# Mutating a minibinder against a Bacillus integrase

The target was a site-specific integrase from the Bacillus subtilis group, possibly a single domain of it.

Target sequence: IKMLTDIQVRRFFKMIEKDTFPGFRDYVAFLNALKCGLRSNELEGLKPEDIDFDNLVIMLPGAVNQNRKNRMVPMTEQVAEELRQLLTEMTEYFGKFTHVFVNQYGEKIAKDHLRKRAAKYGEMADLKKECRPSLHSLRHTFAINYLRNGSDIRSLHLKTKKRTPSSGNKSERKNVLAYVYY

Starting binder: QDDREELEEEFQEDVKEFMRLAKENPGDDIEYMKFLIDFVFDEYFFYLGDEDEEDEFVNRLNNMSDEELEELYDELFEEFDNDGDFEEFFERFQ

The two are predicted to dock like this:
Amino acid sequence: IKMLTDIQVRRFFKMIEKDTFPGFRDYVAFLNALKCGLRSNELEGLKPEDIDFDNLVIMLPGAVNQNRKNRMVPMTEQVAEELRQLLTEMTEYFGKFTHVFVNQYGEKIAKDHLRKRAAKYGEMADLKKECRPSLHSLRHTFAINYLRNGSDIRSLHLKTKKRTPSSGNKSERKNVLAYVYY
Amino acid sequence: QDDREELEEEFQEDVKEFMRLAKENPGDDIEYMKFLIDFVFDEYFFYLGDEDEEDEFVNRLNNMSDEELEELYDELFEEFDNDGDFEEFFERFQ
């Protein structure tokens, strides 16, 4: 499978309607696959307590139910800001939730749902004729970039300028779950 | 059968690309080794394996000692350097 080019990545992400809850959720999930290398099942199982915003690390549990060793994944400032924004909006609308990526009822997203959403965006972008636009391809692209930079993934993280949160003139999101994106 | 052979070829190409990149910029910390091992096995499960096999592997990887991880990492490079068959390598690992 070939890595996605920067142009193909931009075309894929352009199809996501981030002003709706399902779109913003998808955007943040796919950004995590592309920038942090999270697997489909890791996205599905990600919990708010797994995210260390102060140290910019996602602490992923292993497959073992008890006494499991965590896999630590550094995240960029961009990913952290998007995760924080998603959780803030979810708190406002759902109040309580156990997982980062949820359906319209605030429940853990269904198995394979994100995979199907990625395939849909790839189809909308007309990417299937030139690549395999999928959740796996996003992670594969991360892997290639990670290996090209060698052990610099932590340095890349530290070199990323702190992002100013989005501000300025933004309208409220239009969707069934009615939340604000800025 | 013929579809399996095509998947095996794509798997081998992806893994060899990962190993080539890793050889060009080799890491020596344990987290880098875990990422490389994870990337390579993820390709195996994506093309040739199933979800149950992947879950068992992730569990093993997370429970491996640093020494076991270093050994597996070295074995991957040995296989790559000898123009080996990564499908056979992963089948022996299981």

All structures and outcomes described here were computed from models of the binding interface, and none was measured.

## Step 1: Glu31Lys, Tyr32Ile and Phe46Leu

The Glu31Lys, Tyr32Ile and Phe46Leu substitutions sharply reduced predicted affinity. All lay in the binder's second helix, where Glu31 had grazed target Met72 and Tyr146, Tyr32 had rested against Tyr146 and Leu147, and Phe46 against His136. The variant could not be placed reliably on the target, so the charge reversal and the loss of aromatic rings could not be told apart. The starting design remained the parent.

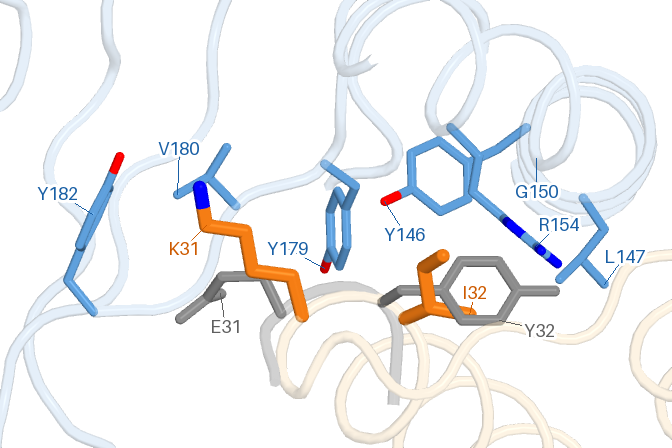
Glu31Lys and Tyr32Ile near target Tyr146 and Leu147, with old side chains gray, new ones orange and target residues blue. Throughout, dashed lines are the polar contacts of just the one model drawn; the discussion ignores those that don't recur across predictions.

## Step 2: Phe18Val, Ala22Ser and Phe39Trp

Phe18Val, Ala22Ser and Phe39Trp together were a large loss for predicted binding. In the first helix, Phe18 had covered target His140, Ala143, Ile144 and Leu147, whereas valine reached only Leu147. Ser22 lost alanine's faint contact with that leucine. In the second helix, Phe39 had lain across target Arg139, Phe142, Ala143, Tyr146 and Leu147, but tryptophan met only His140 and Ala143, and the binder shifted. Shrinking one ring while enlarging the other probably spoiled the fit to this largely nonpolar surface. The mutations were dropped.

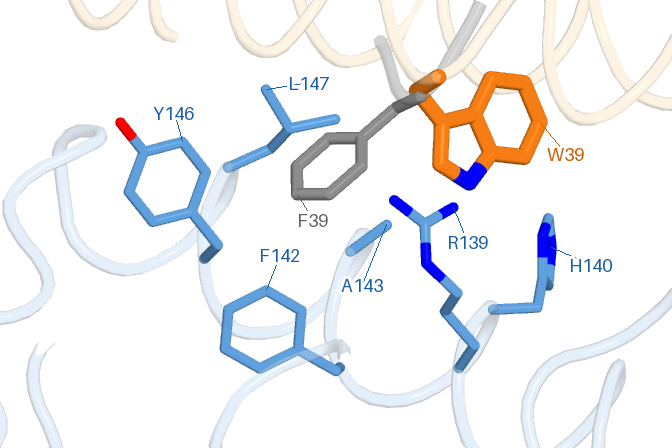
Phe39Trp beside target Arg139, His140, Phe142, Ala143, Tyr146 and Leu147.

## Step 3: Phe35Gln, Phe46Tyr and Asn59Asp

The binder carrying Phe35Gln, Phe46Tyr and Asn59Asp outperformed the parent in predicted binding. In the second helix, Gln35 and Tyr46 kept their predecessors' contacts with target Tyr146 and His136, respectively. In the third, Asn59 had simply leaned on target Val64, while Asp59 nestled against the loop from Gly62 to Val64 and hydrogen-bonded to the backbone of Ala63, Val64 and Asn65.

A carboxylate is a good acceptor for exposed backbone NH groups, making Asp59 a plausible source of the gain, though it was not tested alone. Binder Asn25 also picked up a hydrogen bond to the backbone of target Leu147. This variant became the parent.

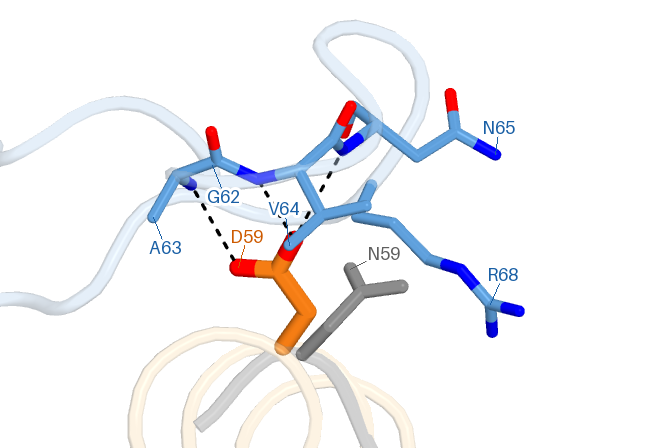
Asn59Asp at the target loop from Gly62 to Asn65 and Arg68, with the old binder laid onto the new pose.

## Step 4: Asp29Ser

The Asp29Ser substitution was neutral with respect to predicted affinity. Asp29, in the loop between the first two helices, had formed a salt bridge with target Arg154 and a hydrogen bond to Thr160. Serine made no lasting contact. Those interactions evidently contributed little, perhaps because water competes well for polar groups on a loop. The parent was kept.

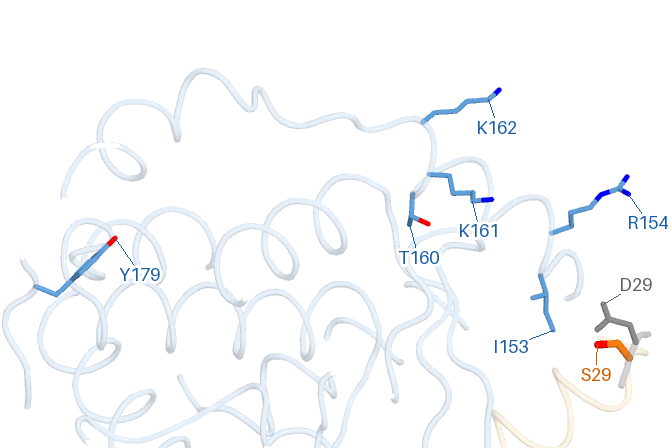
Asp29Ser near target Arg154 and Thr160.

## Step 5: Glu10Lys, Asp42Gln and Glu67Gln

Glu10Lys, Asp42Gln and Glu67Gln were collectively binding-neutral in the prediction. Lys10, in the first helix, gave up glutamate's salt bridge to target Arg132. In the second helix, Asp42 had paired with target Arg39 and Arg139, and glutamine still hydrogen-bonded to and packed against Arg139. Position 67, in the fourth helix, stayed clear of the target in both forms. The retained hydrogen bond and a new contact between binder Val58 and target Arg39 may have offset the lost charges. The parent was unchanged.

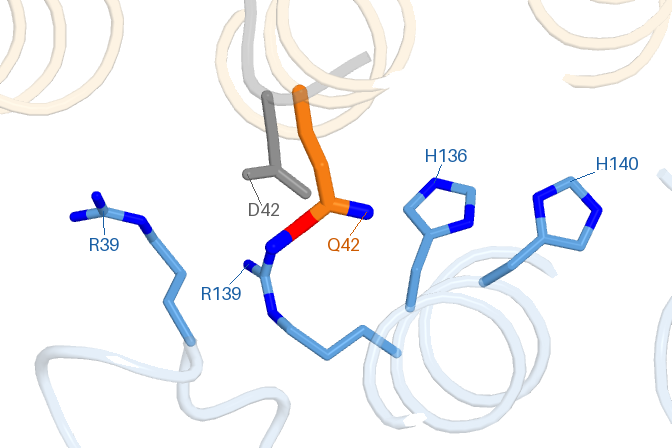
Asp42Gln beside target Arg39 and Arg139.

## Step 6: Asn62Tyr

With Asn62Tyr, the binder was predicted to bind better than the parent. Asn62, in the third helix, had touched target Arg71, and tyrosine lay against both Arg68 and Arg71. An aromatic ring suits arginine, offering a broad face to its aliphatic stem and flat guanidinium group. New salt bridges also appeared, from binder Asp59 to target Arg68 and from binder Glu51 to target Arg115, so part of the benefit may have been indirect. Tyr62 was carried forward in the new parent.

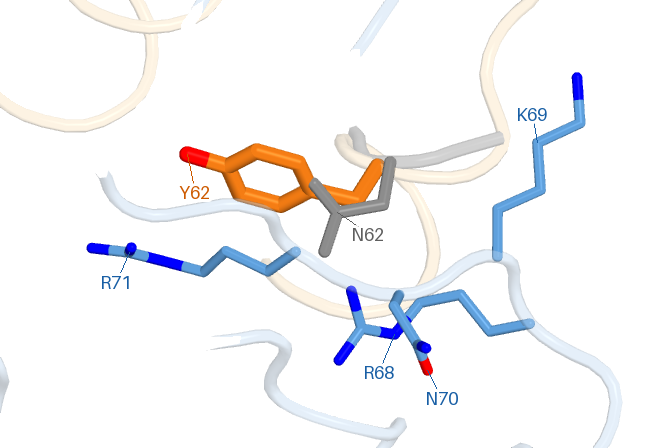
Asn62Tyr beside target Arg68 and Arg71.

## Step 7: Leu21Tyr, Phe39Leu and Glu51Ala

The Leu21Tyr, Phe39Leu and Glu51Ala substitutions greatly weakened modelled affinity. Tyr21, in the first helix, preserved leucine's packing on target Ile144 and Leu147 and added Arg148. Leu39 kept target Phe142, Ala143 and Leu147 but no longer reached Arg139 or Tyr146. In the third helix, Ala51 surrendered the salt bridges to target Lys111 and Arg115, though it also removed an acid from beside Asp112. Thinner packing and lost charge pairing could both have contributed, and the variant was set aside.

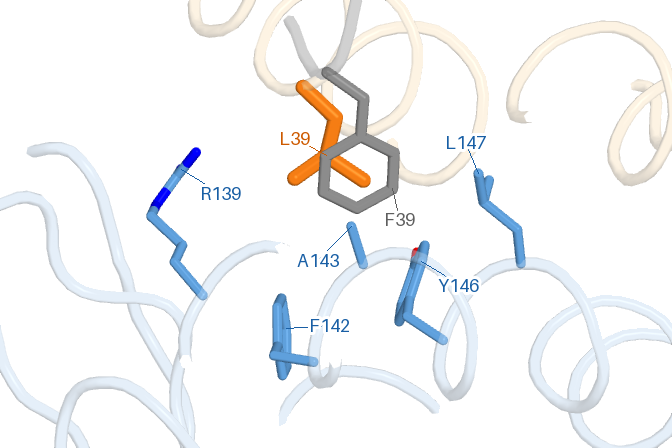
Phe39Leu against target Arg139, Phe142, Ala143, Tyr146 and Leu147.

## Step 8: Asp14Leu

Asp14Leu was a loss for predicted binding. Both side chains at this first-helix position packed against target Ile1 and His140, but only aspartate could hydrogen-bond to the Ile1 backbone. The binder shifted, gaining contacts with target Thr160 and Arg163 while losing the salt bridges from Asp38 to target Arg71 and from Asp59 to target Arg68. Tyr62 also came away from Arg68. The polar side chain seemed to help hold the binder in register, and it was retained.

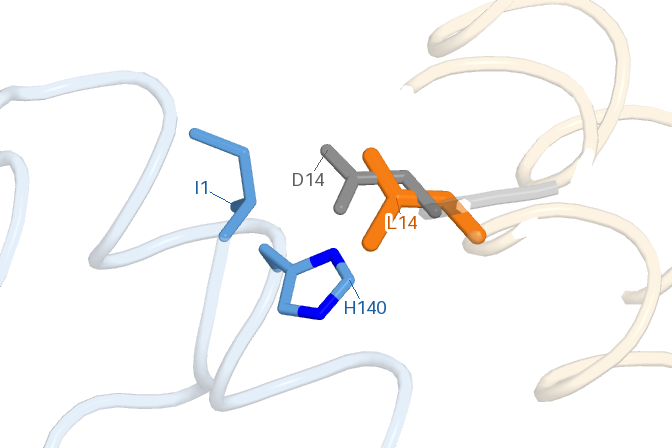
Asp14Leu next to target Ile1 and His140.

## Step 9: Asp38Tyr, Phe39Gly and Asn63Ser

The binder carrying Asp38Tyr, Phe39Gly and Asn63Ser fell far short of the parent in predicted binding. Asp38, in the second helix, had paired with target Arg39, Arg71 and Arg139, whereas tyrosine only brushed Arg39 and Arg71. Glycine abandoned all of Phe39's packing and may also have destabilized the helix. Ser63, in the third helix, loosened asparagine's contact with target Arg68. Removing an acid from an arginine cluster and a ring from a nonpolar patch could each have been costly. None of these mutations was kept.

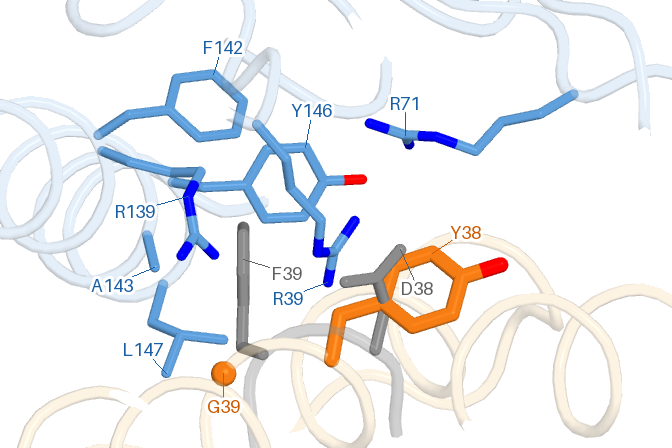
Asp38Tyr and Phe39Gly facing target Arg39, Arg71, Arg139, Phe142 and Tyr146.

## Step 10: Leu21Val, Asp29Gln and Val58Ile

The Leu21Val, Asp29Gln and Val58Ile substitutions cut predicted affinity severely. In the parent, Leu21 had packed on target Ile144 and Leu147, Asp29 had paired with Arg154, and Val58, in the third helix, had skimmed Arg39 and Arg68. No dependable bound arrangement emerged for the variant. Because the Asp29 salt bridge had been dispensable in step 4, the shorter, less helix-friendly Val21 was a reasonable suspect, but new contacts were unavailable to support that. The parent stood.

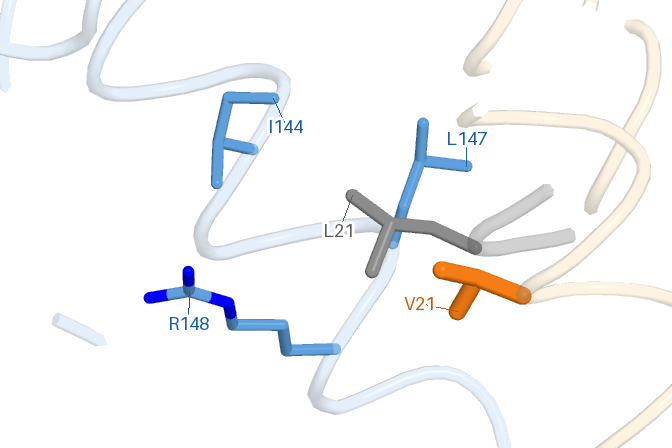
Leu21Val near target Ile144, Leu147 and Arg148, with the variant laid onto the earlier design's pose.

## Step 11: Tyr32His

Tyr32His was computed to be binding-neutral. Histidine left tyrosine's contacts with target Tyr146 and Leu147 and settled against Gly150. Elsewhere, binder Tyr62 gained a hydrogen bond to target Arg71, while binder Glu43 lost one to target His140. Tyrosine itself therefore appeared inessential here, which made its loss a less convincing explanation for step 1. The mutation was not adopted.

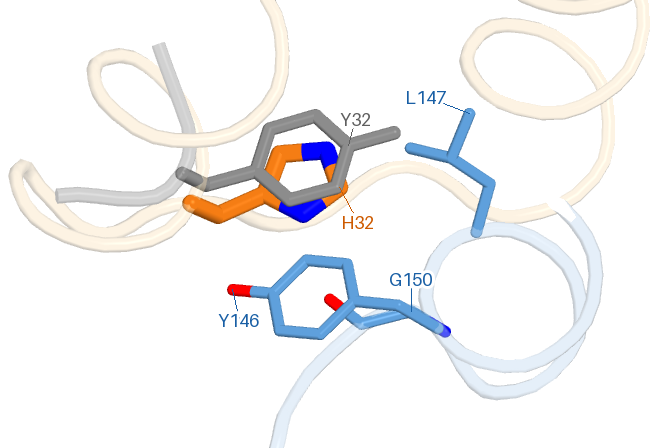
Tyr32His near target Tyr146, Leu147 and Gly150.

## Step 12: Glu17Met, Glu31Lys and Glu54Phe

With Glu17Met, Glu31Lys and Glu54Phe, the binder was expected to bind far less well than the parent. Glu17, in the first helix, and Glu31 had only glanced off target Ile144 and Tyr146, respectively, while Glu54, in the third helix, had formed a salt bridge with Arg39. The variant's position on the target was too uncertain to read. Losing so much negative charge opposite an arginine-rich surface may have mattered, and Glu31Lys had also been present in step 1. The variant was discarded.

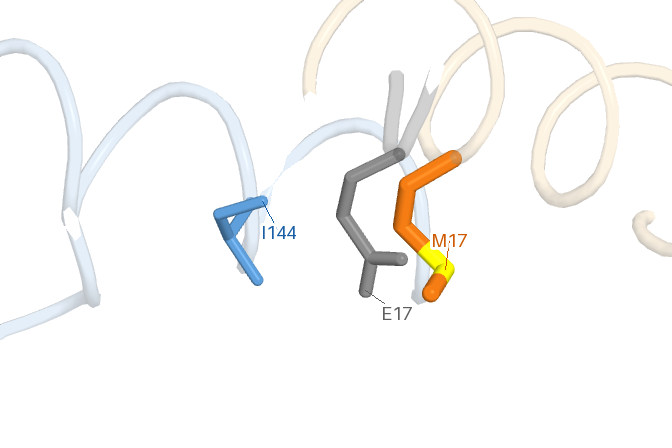
Glu17Met near target Ile144, with the variant laid onto the earlier design's pose.

## Step 13: Tyr62Arg

The Tyr62Arg substitution reduced predicted affinity. Arginine formed a salt bridge with target Glu42 and hydrogen bonds to the backbone of Leu60 and Pro61. However, it lost tyrosine's packing on target Arg68 and, while still touching Arg71, brought a positive charge up against it. The new polar bonds apparently did not pay for that exchange. As in step 6, the site preferred the neutral ring, and Tyr62 stayed.

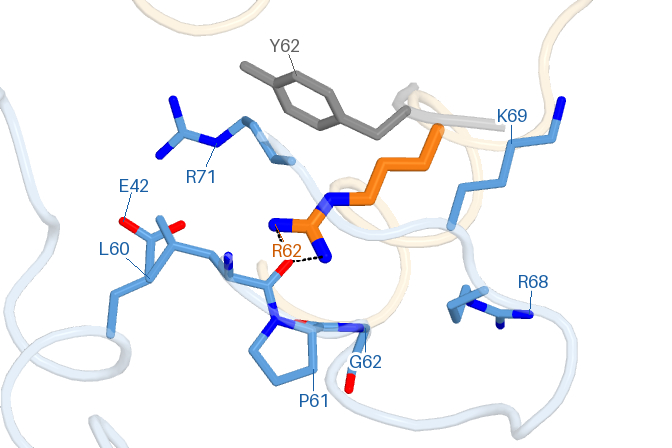
Tyr62Arg among target Glu42, Leu60, Pro61, Arg68 and Arg71.

## Step 14: Asp29Pro, Glu31Arg and Tyr32Phe

Asp29Pro, Glu31Arg and Tyr32Phe amounted to a heavy loss for modelled binding. The binder adopted a different pose, with Pro29 away from target Arg154, Phe32 off Tyr146 and Leu147, and Arg31 grazing Ser151 rather than Tyr146. Since positions 29 and 32 had each tolerated another substitution, proline's backbone constraint or the positive charge at 31 seemed likelier causes than the lost contacts. Neither was isolated, and the parent was kept.

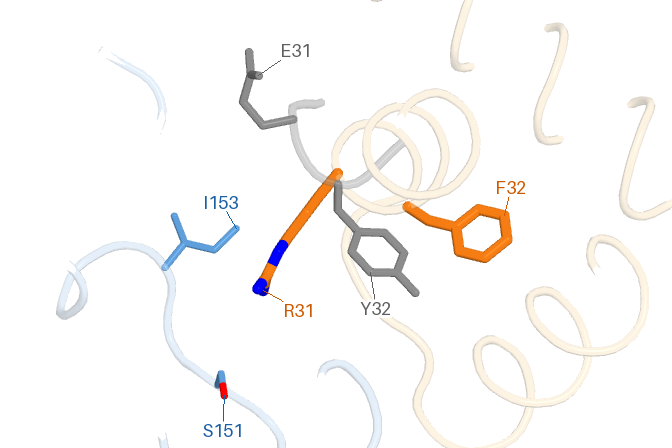
Glu31Arg and Tyr32Phe near target Ser151 and Ile153, with the old binder laid onto the new pose.

## Step 15: Asn25Leu, Gln35Leu and Glu54Gln

The binder carrying Asn25Leu, Gln35Leu and Glu54Gln roughly matched the parent in predicted binding. In the loop after the first helix, Asn25 had hydrogen-bonded to the backbone of target Leu147 and touched Arg148, whereas leucine packed on Gly150 and Ser151. Leu35 kept the contact with target Tyr146, and Gln54 reduced the Arg39 salt bridge to a light touch. As the binder shifted, Asp14 traded its bond to target Ile1 for a salt bridge with Lys2. Gains and losses may have balanced, and the parent was retained.

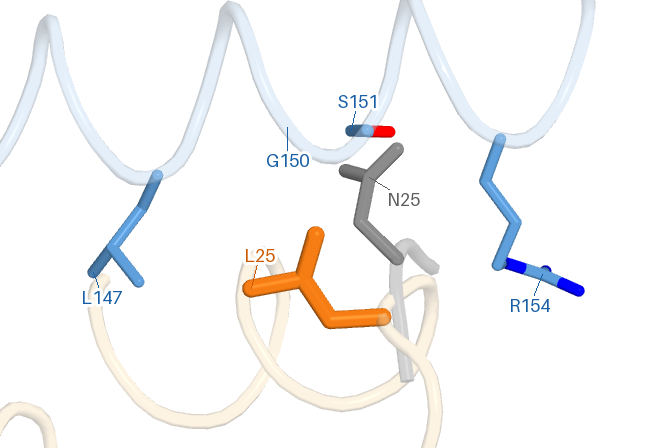
Asn25Leu near target Leu147, Gly150 and Ser151, with the old binder laid onto the new pose.

## The best design and what the target wants

The best design was the parent from step 6, carrying Phe35Gln, Phe46Tyr, Asn59Asp and Asn62Tyr. It was predicted to bind far better than the starting design, with a confidently modelled interface.

Final binder: QDDREELEEEFQEDVKEFMRLAKENPGDDIEYMKQLIDFVFDEYFYYLGDEDEEDEFVDRLYNMSDEELEELYDELFEEFDNDGDFEEFFERFQ

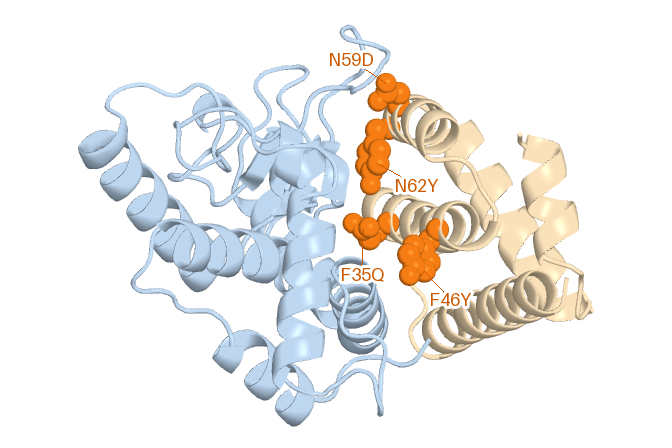
The final complex, with the target pale blue, the binder pale orange and side chains that differ from the start as orange spheres.

The predictions favored a nonpolar core of binder Phe18, Leu21, Leu36 and Phe39 against the target helix bearing Ala143, Ile144 and Leu147. Every variant altering position 18, 21 or 39 fared much worse, although always alongside other mutations.

Around that core, they favored Asp14 near the target's first residues, Asp59 against the backbone from Ala63 to Asn65, and acids at 38 and 51 facing basic target residues. The evidence for Asp38, Glu51 and Asp59 came only from combined mutations. Single mutations supported Asp14 and a neutral aromatic ring at 62, against target Arg68 and Arg71.

Binder positions 10, 25, 29, 32, 35, 42 and 54 each tolerated at least one change, so a salt bridge alone did not mark a residue as essential. The models argued against leucine at 14, arginine at 62 and, less directly, resizing the core side chains or placing a positive charge at 31.